User: How does an antibody grip a surface where charged side chains and exposed backbone lie among scattered hydrophobic patches? The target is the PH domain of the uncharacterized Schizosaccharomyces pombe protein C19A8.02.

Target: ATKRQGWLLRNISSSKADNKAIWRKYWFFVDNGYVGYLINDANGGVFESEKIGVLLCKFSVLPSNHRKFCFQIKTKSVSYILQAETHMEMLEWGSVINNARE

Starting Fv: VH: EVQLVQSGAEVKKPGASVKVSCKASGYTNTKLWTHWVRQAPGQGLEWIGGIRLSNGETKYRQKFQGRVTMTADTSTSTVYMELSSLRSEDTAVYYCARIPRDKDQGSLIYGLGVWGQGTLVTVSS VL: DVQVTQSPSSLSASVGDRVTITCRSSQSLLDNNGINLLSWYLHKPGKAPQLLIYEASILASGVPDRFSGSGSGTDFTLTISSLQPEDFATYYCMQHRSTPHTFGQGTKVEIK

Structure prediction before any mutation:
Amino acid sequence: ATKRQGWLLRNISSSKADNKAIWRKYWFFVDNGYVGYLINDANGGVFESEKIGVLLCKFSVLPSNHRKFCFQIKTKSVSYILQAETHMEMLEWGSVINNARE
Amino acid sequence: EVQLVQSGAEVKKPGASVKVSCKASGYTNTKLWTHWVRQAPGQGLEWIGGIRLSNGETKYRQKFQGRVTMTADTSTSTVYMELSSLRSEDTAVYYCARIPRDKDQGSLIYGLGVWGQGTLVTVSS
Amino acid sequence: DVQVTQSPSSLSASVGDRVTITCRSSQSLLDNNGINLLSWYLHKPGKAPQLLIYEASILASGVPDRFSGSGSGTDFTLTISSLQPEDFATYYCMQHRSTPHTFGQGTKVEIK
Repeated sequence: ATKRQGWLLRNISSSKADNKAIWRKYWFFVDNGYVGYLINDANGGVFESEKIGVLLCKFSVLPSNHRKFCFQIKTKSVSYILQAETHMEMLEWGSVINNARE
Repeated sequence: EVQLVQSGAEVKKPGASVKVSCKASGYTNTKLWTHWVRQAPGQGLEWIGGIRLSNGETKYRQKFQGRVTMTADTSTSTVYMELSSLRSEDTAVYYCARIPRDKDQGSLIYGLGVWGQGTLVTVSS
Repeated sequence: DVQVTQSPSSLSASVGDRVTITCRSSQSLLDNNGINLLSWYLHKPGKAPQLLIYEASILASGVPDRFSGSGSGTDFTLTISSLQPEDFATYYCMQHRSTPHTFGQGTKVEIK
């Protein structure tokens, strides 16, 4: 499959801050060769994030010692640190990203 | 960094209209809403409404519906709030404000973190 | 419309005191993304409001860590752990969950 959408937790913690990790739930999608997510505009609506071409993305599974089912979608300029609900869902996201690159 | 600069103070008579401008400088995301908030003397903060710069979509608090019009000029990154049929109770400081975007994470910071300097509108007979 | 109500309306305090202000919403402010869409502001006459806390508990950039926020759903608290001279001001909560967005009526913190 080359399309997928669903809820993922995203780590939005600043790497420059000594604060606790902040995880926010976003509706992510892979569609028509692009990866993006929906942003709540805090005014009753949503808009799409800046979309990233899948050809520029690299999927990586992250260490799970303290938090399971975490993965990264990374380009030169953007890195998403994400968590799926299950191991299988994490792998399905990886599969879709890899398949959409083809 | 986004900065919001508002037009200067206005003195108006009852029944007139006032148009306050709010110009964004620096980097701005046109898909974000600009909000208008006022504070009358001795009163708290009151949300008036908002406008999305990119498409001109508006939402107004019901008590201002029919008297307020917000417009956007994307070429100058400026939004306007016009309030008509002014009454003495419309005397207030009017602010524009925005939800900023976290540059490091590309997410919204859900709070009005960027404010204009305020515009005093005085309505007197 | 969603109403937010602050308590107390005013208080007197001395430098160094711990100050607590509450904000209660008529409806849950938790959105579909799990975010509490409640923010806290400091306001002094002649100045624009200043964002202190966003999303109920996250400290805004440049705000001293004596400020903290807590709560979820309908009940929220702003705490100033050790009041400083510059903290004498009026404080507002504001909900962003639904339009019209609404502010609390304000809490004036005065020097004792």

Expert: It has to pair polar groups while covering the greasy ones. Every structure and effect described here is a computed prediction, not a measurement. Numbering runs sequentially along each chain.

User: What does mutating heavy tryptophan 33 to lysine do?

Expert: The tryptophan hydrogen-bonds to target Asp41 and rests against it and Asn43. Lysine is predicted to impair binding greatly, leaving no reliable pose. A complementary charge apparently cannot replace the ring.

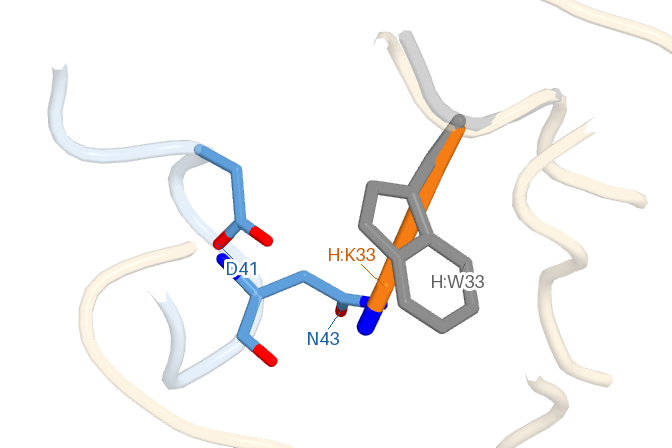
Heavy tryptophan 33 (gray) to lysine (orange), overlaid on the parent's pose, with target Asp41 and Asn43 (blue). Only one of the repeated predictions is pictured each time, with dashes for its possible hydrogen bonds; only those that persist from model to model count as bonds in the text.

User: And light glutamate 55 to alanine?

Expert: The glutamate forms a salt bridge with target Arg24. This candidate is expected to be a far weaker binder. It cannot be placed confidently, suggesting that the charge pair anchors the complex.

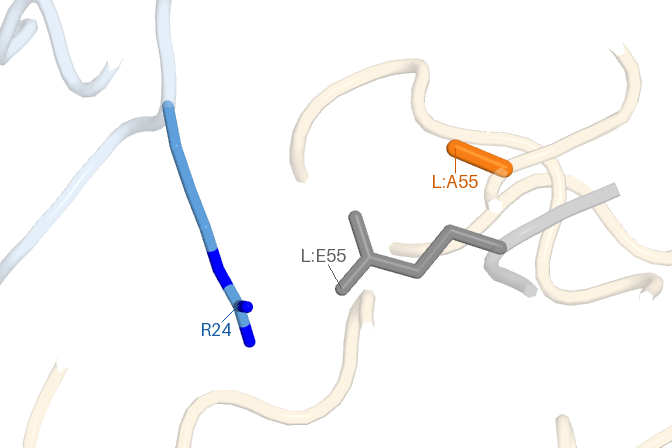
Light glutamate 55 to alanine, with target Arg24.

User: Heavy leucine 108 to phenylalanine?

Expert: The leucine touches target Ile39, and its backbone hydrogen-bonds to Arg24. The mutation is expected to hurt badly. No dependable pose emerges, perhaps because the ring fits poorly.

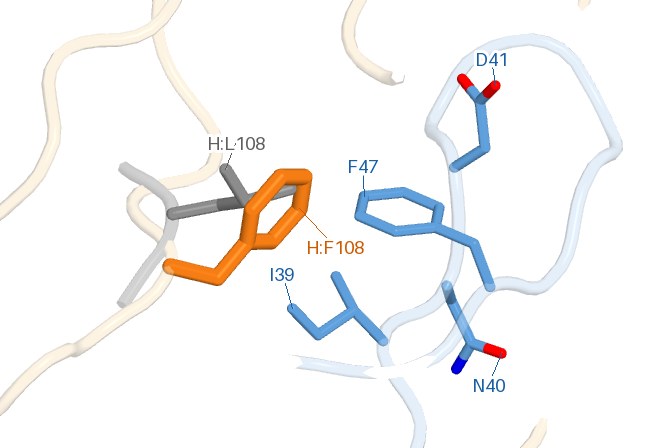
Heavy leucine 108 to phenylalanine, near target Ile39 and Phe47.

User: Heavy serine 107 to isoleucine?

Expert: The serine only grazes target Arg10, Ile12, Arg24 and Tyr26. Isoleucine is predicted to improve binding greatly, and this candidate becomes the parent for subsequent mutations. It nestles against target Ile12 and Tyr26, probably covering nonpolar surface that serine cannot reach. Heavy Gln105 also gains a hydrogen bond to target Arg10.

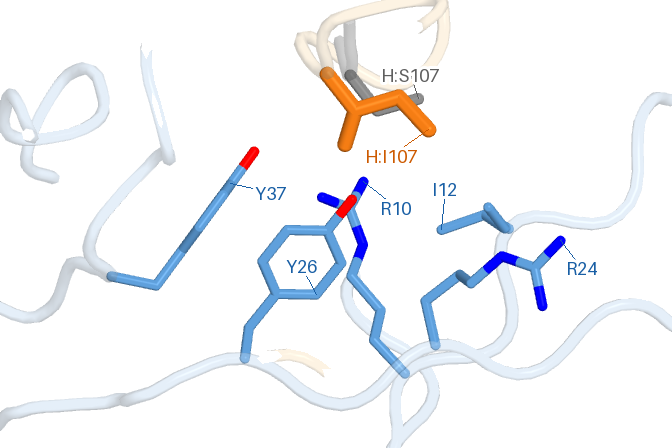
Heavy serine 107 to isoleucine, near target Ile12 and Tyr26.

User: What about light isoleucine 35 to tyrosine?

Expert: The isoleucine lies against target Arg24. The candidate is expected to be a weaker binder than the parent. Tyrosine keeps that contact and hydrogen-bonds to the target's Lys25 backbone, so the contacts do not explain the loss.

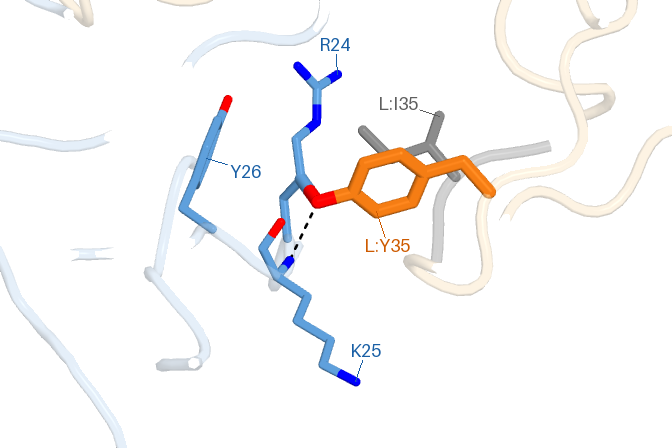
Light isoleucine 35 to tyrosine, beside target Arg24 and Lys25.

User: Heavy glycine 106 to valine?

Expert: The glycine brushes target Tyr37 and Ile39. Valine is predicted to impair binding severely, with no trustworthy pose. The loop may need glycine's small size or unusual backbone freedom.

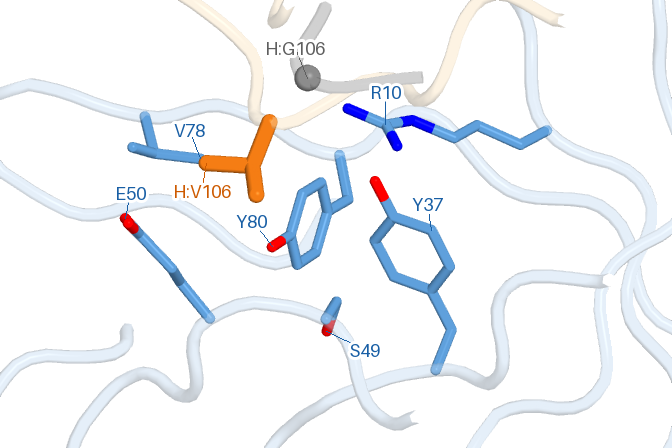
Heavy glycine 106 to valine, near target Arg10, Tyr37 and Glu50.

User: How does heavy leucine 108 to phenylalanine fare in this parent?

Expert: Here the leucine contacts target Ile39 and Asp41. Phenylalanine is again expected to hurt, though less drastically. It reaches target Ile39 and Phe47, but heavy Ile107 loses target Tyr26, and light His101 loses its bond to the target's Ala42 backbone. The extra bulk may unsettle other contacts.

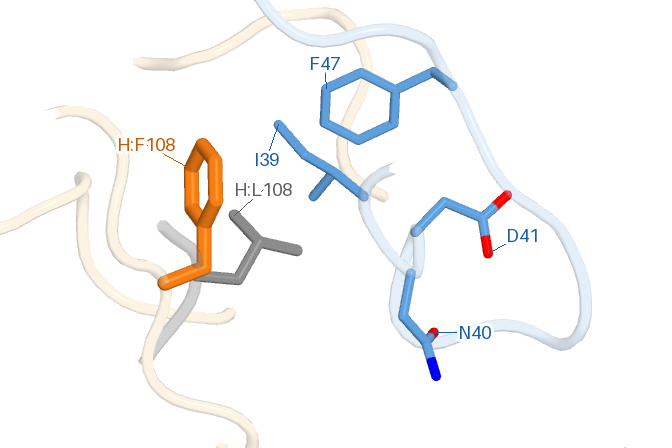
Heavy leucine 108 to phenylalanine, with target Ile39, Asp41 and Phe47.

User: Light asparagine 33 to arginine?

Expert: The asparagine hydrogen-bonds to the target's Lys25 backbone through both its backbone and its side chain. Arginine is predicted to impair binding. It leans on target Trp7 and Asn40 instead, and light Asp31 loses its bond to that Asn40. The new packing seems a poor exchange for those hydrogen bonds.

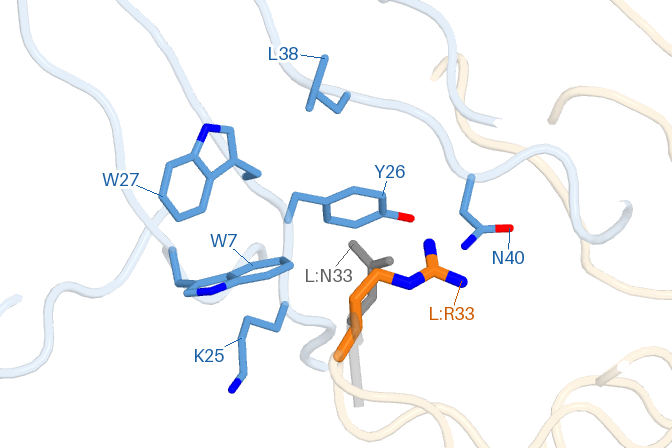
Light asparagine 33 to arginine, near target Trp7, Lys25 and Asn40.

User: Light threonine 99 to tyrosine?

Expert: The threonine sits against target Asn43. A much weaker binder is expected. Tyrosine touches the same residue, and the contacts offer no clear cause.

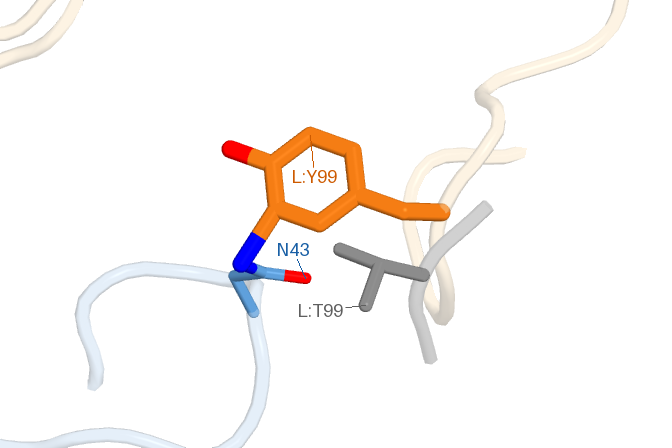
Light threonine 99 to tyrosine, beside target Asn43.

User: And heavy histidine 35 to phenylalanine?

Expert: The histidine scarcely reaches target Asn43. Predicted binding is about the same, so the parent stays. Phenylalanine meets that residue more fully and light Thr99 gains a hydrogen bond to it, without evident benefit.

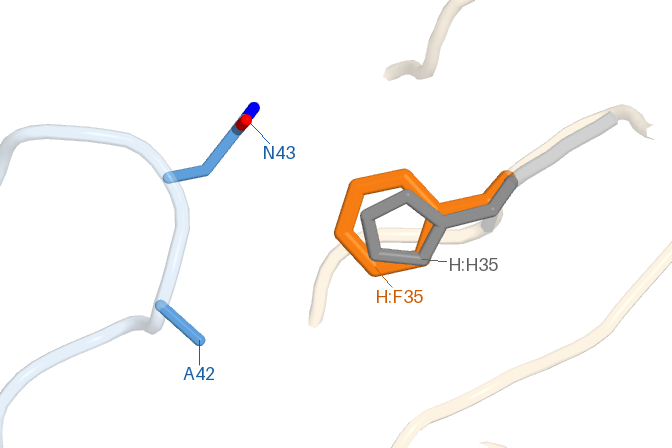
Heavy histidine 35 to phenylalanine, near target Ala42 and Asn43.

User: Heavy tyrosine 110 to asparagine?

Expert: The tyrosine covers target Asn40 and Ala42 and hydrogen-bonds to the Asn40 backbone. The mutation is expected to hurt greatly, and the pose becomes uncertain. Asparagine is polar, but probably too short to do either job.

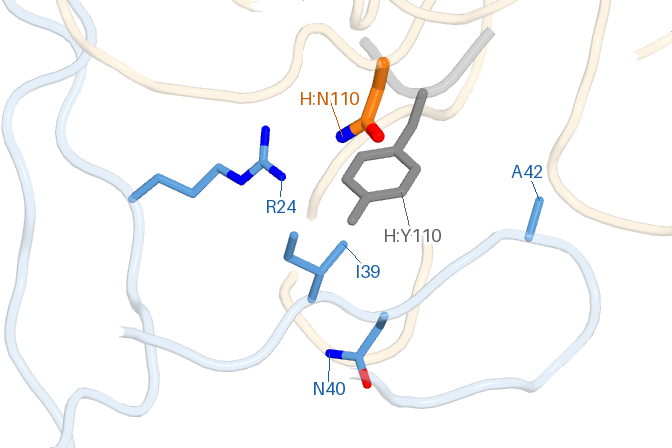
Heavy tyrosine 110 to asparagine, near target Asn40 and Ala42.

User: Light histidine 96 to leucine?

Expert: The histidine makes only glancing contact with target Ala42. Leucine is predicted to improve binding and is carried forward. Its own contact is just as faint, while heavy Leu32 regains target Phe47 and heavy Leu108 leaves target Asp41. The cause is unclear, though it could lie in how the loops settle.

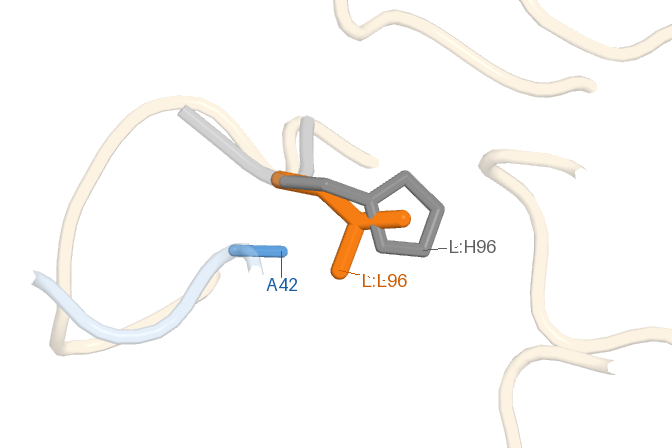
Light histidine 96 to leucine, near target Ala42.

User: What about heavy tyrosine 110 to leucine?

Expert: The tyrosine still holds the target's Asn40 backbone and covers Asn40 and Ala42. This candidate is expected to be a far weaker binder. Leucine hardly reaches either residue, and light Asp31 and Asn33 each lose a hydrogen bond. Hydrophobicity alone appears insufficient here.

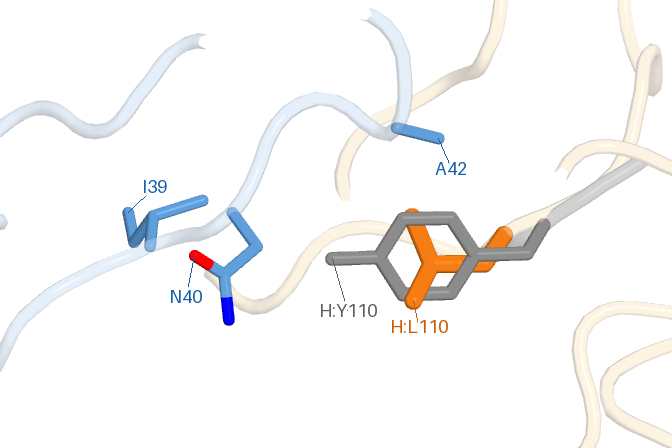
Heavy tyrosine 110 to leucine, with target Ile39, Asn40 and Ala42.

User: Heavy lysine 31 to glutamine?

Expert: The lysine lies on target Phe47 and hydrogen-bonds to the Glu48 backbone. Little change in binding is predicted, and the parent is kept. Glutamine retains only the packing, so the bond looks dispensable.

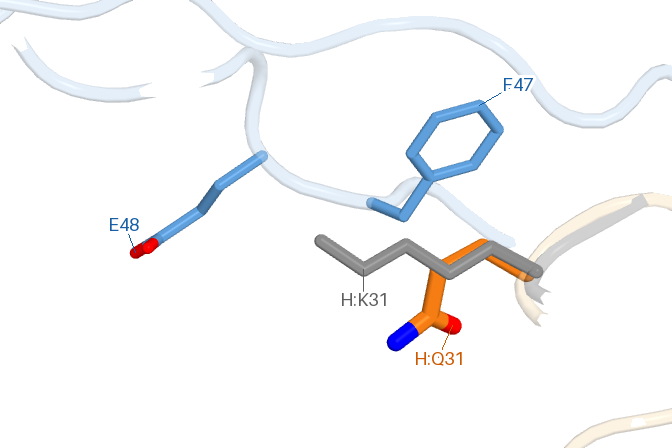
Heavy lysine 31 to glutamine, beside target Phe47 and Glu48.

User: Heavy isoleucine 107 to arginine?

Expert: The isoleucine contacts target Ile12 and Tyr26. Arginine is expected neither to help nor to hurt appreciably, so isoleucine stays. Arginine keeps both contacts and hydrogen-bonds to Tyr26, while heavy Gln105 loses a bond to target Arg10 and heavy Leu108 loses target Phe47. Its long hydrocarbon stem plausibly stands in for isoleucine.

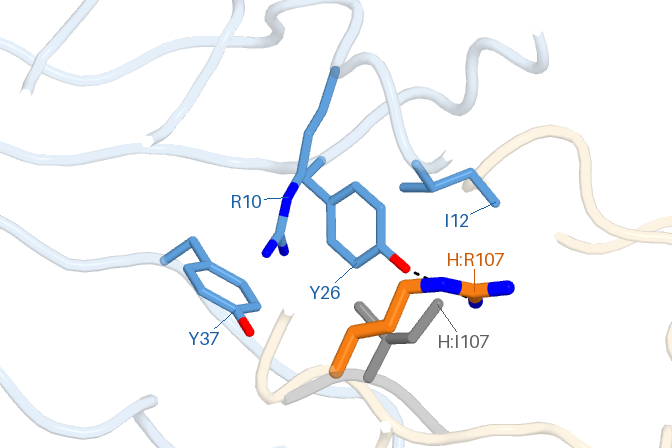
Heavy isoleucine 107 to arginine, near target Ile12 and Tyr26.

User: Heavy tyrosine 110 to valine?

Expert: The parent's ring spans target Asn40 and Ala42, with a hydrogen bond to the Asn40 backbone. Valine is predicted to impair binding sharply and yields no reliable pose. Like asparagine and leucine, it presumably lacks the necessary reach.

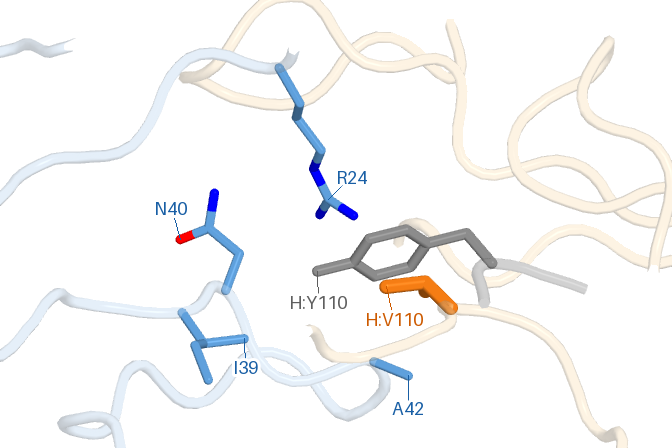
Heavy tyrosine 110 to valine, near target Asn40 and Ala42.

User: Heavy arginine 101 to tyrosine?

Expert: The arginine forms a salt bridge with target Glu50. The candidate is expected to be a stronger binder and becomes the parent. Tyrosine gives up the bridge and merely skims target Ile39. Nearby, heavy Gln105 gains a hydrogen bond to the target's Ser13 backbone, and the heavy Gly106 backbone gains one to target Tyr37, while some contacts with target Arg10, Ile12 and Tyr26 go. The benefit may come from reseating this loop, CDR-H3.

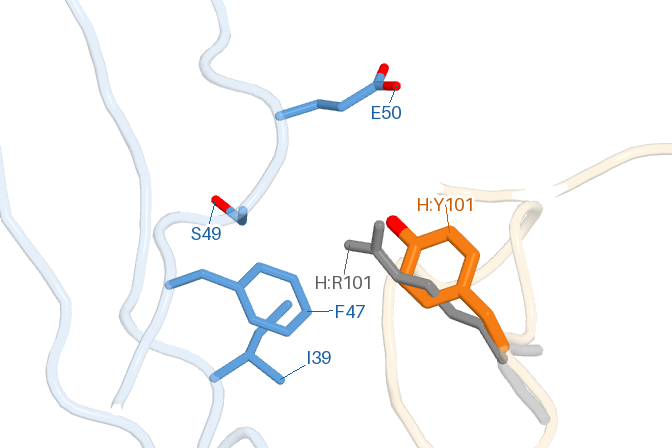
Heavy arginine 101 to tyrosine, near target Ile39 and Glu50.

User: Which candidate ranks best overall?

Expert: The one combining heavy serine 107 to isoleucine, light histidine 96 to leucine and heavy arginine 101 to tyrosine. It is expected to be a far stronger binder than the start, and its interface is modelled with confidence.

Its sequence: VH: EVQLVQSGAEVKKPGASVKVSCKASGYTNTKLWTHWVRQAPGQGLEWIGGIRLSNGETKYRQKFQGRVTMTADTSTSTVYMELSSLRSEDTAVYYCARIPYDKDQGILIYGLGVWGQGTLVTVSS VL: DVQVTQSPSSLSASVGDRVTITCRSSQSLLDNNGINLLSWYLHKPGKAPQLLIYEASILASGVPDRFSGSGSGTDFTLTISSLQPEDFATYYCMQLRSTPHTFGQGTKVEIK

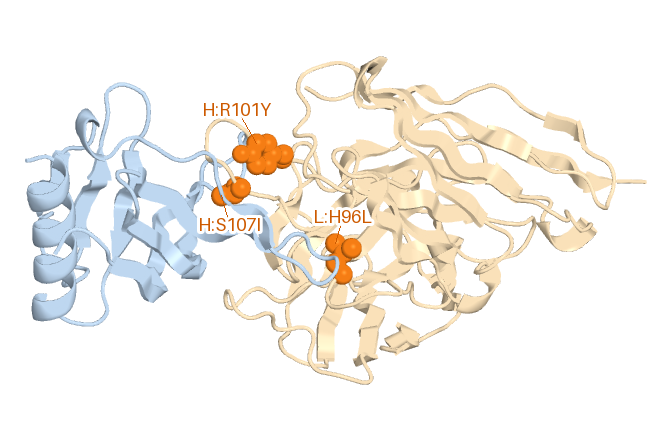
The whole complex, with the target pale blue, the binder pale orange and the mutated side chains as orange spheres.

User: What does this target want from a binder?

Expert: The predictions favor aromatic residues that also hydrogen-bond along target Asn40 to Asn43, namely heavy Trp33 and Tyr110. They favor an acid at light 55 facing target Arg24, and asparagine at light 33 pairing with the target's Lys25 backbone. In CDR-H3, they prefer glycine at heavy 106, enough hydrocarbon at heavy 107 to reach target Ile12, and leucine at heavy 108 against target Ile39. Light Leu96 and heavy Tyr101 seem to help indirectly.

They disfavor shrinking heavy Tyr110 and adding bulk at heavy 106 or 108, or at light 35 or 99. Salt bridges need individual judgment: the one to target Arg24 appears important, while the one to target Glu50 can be traded away.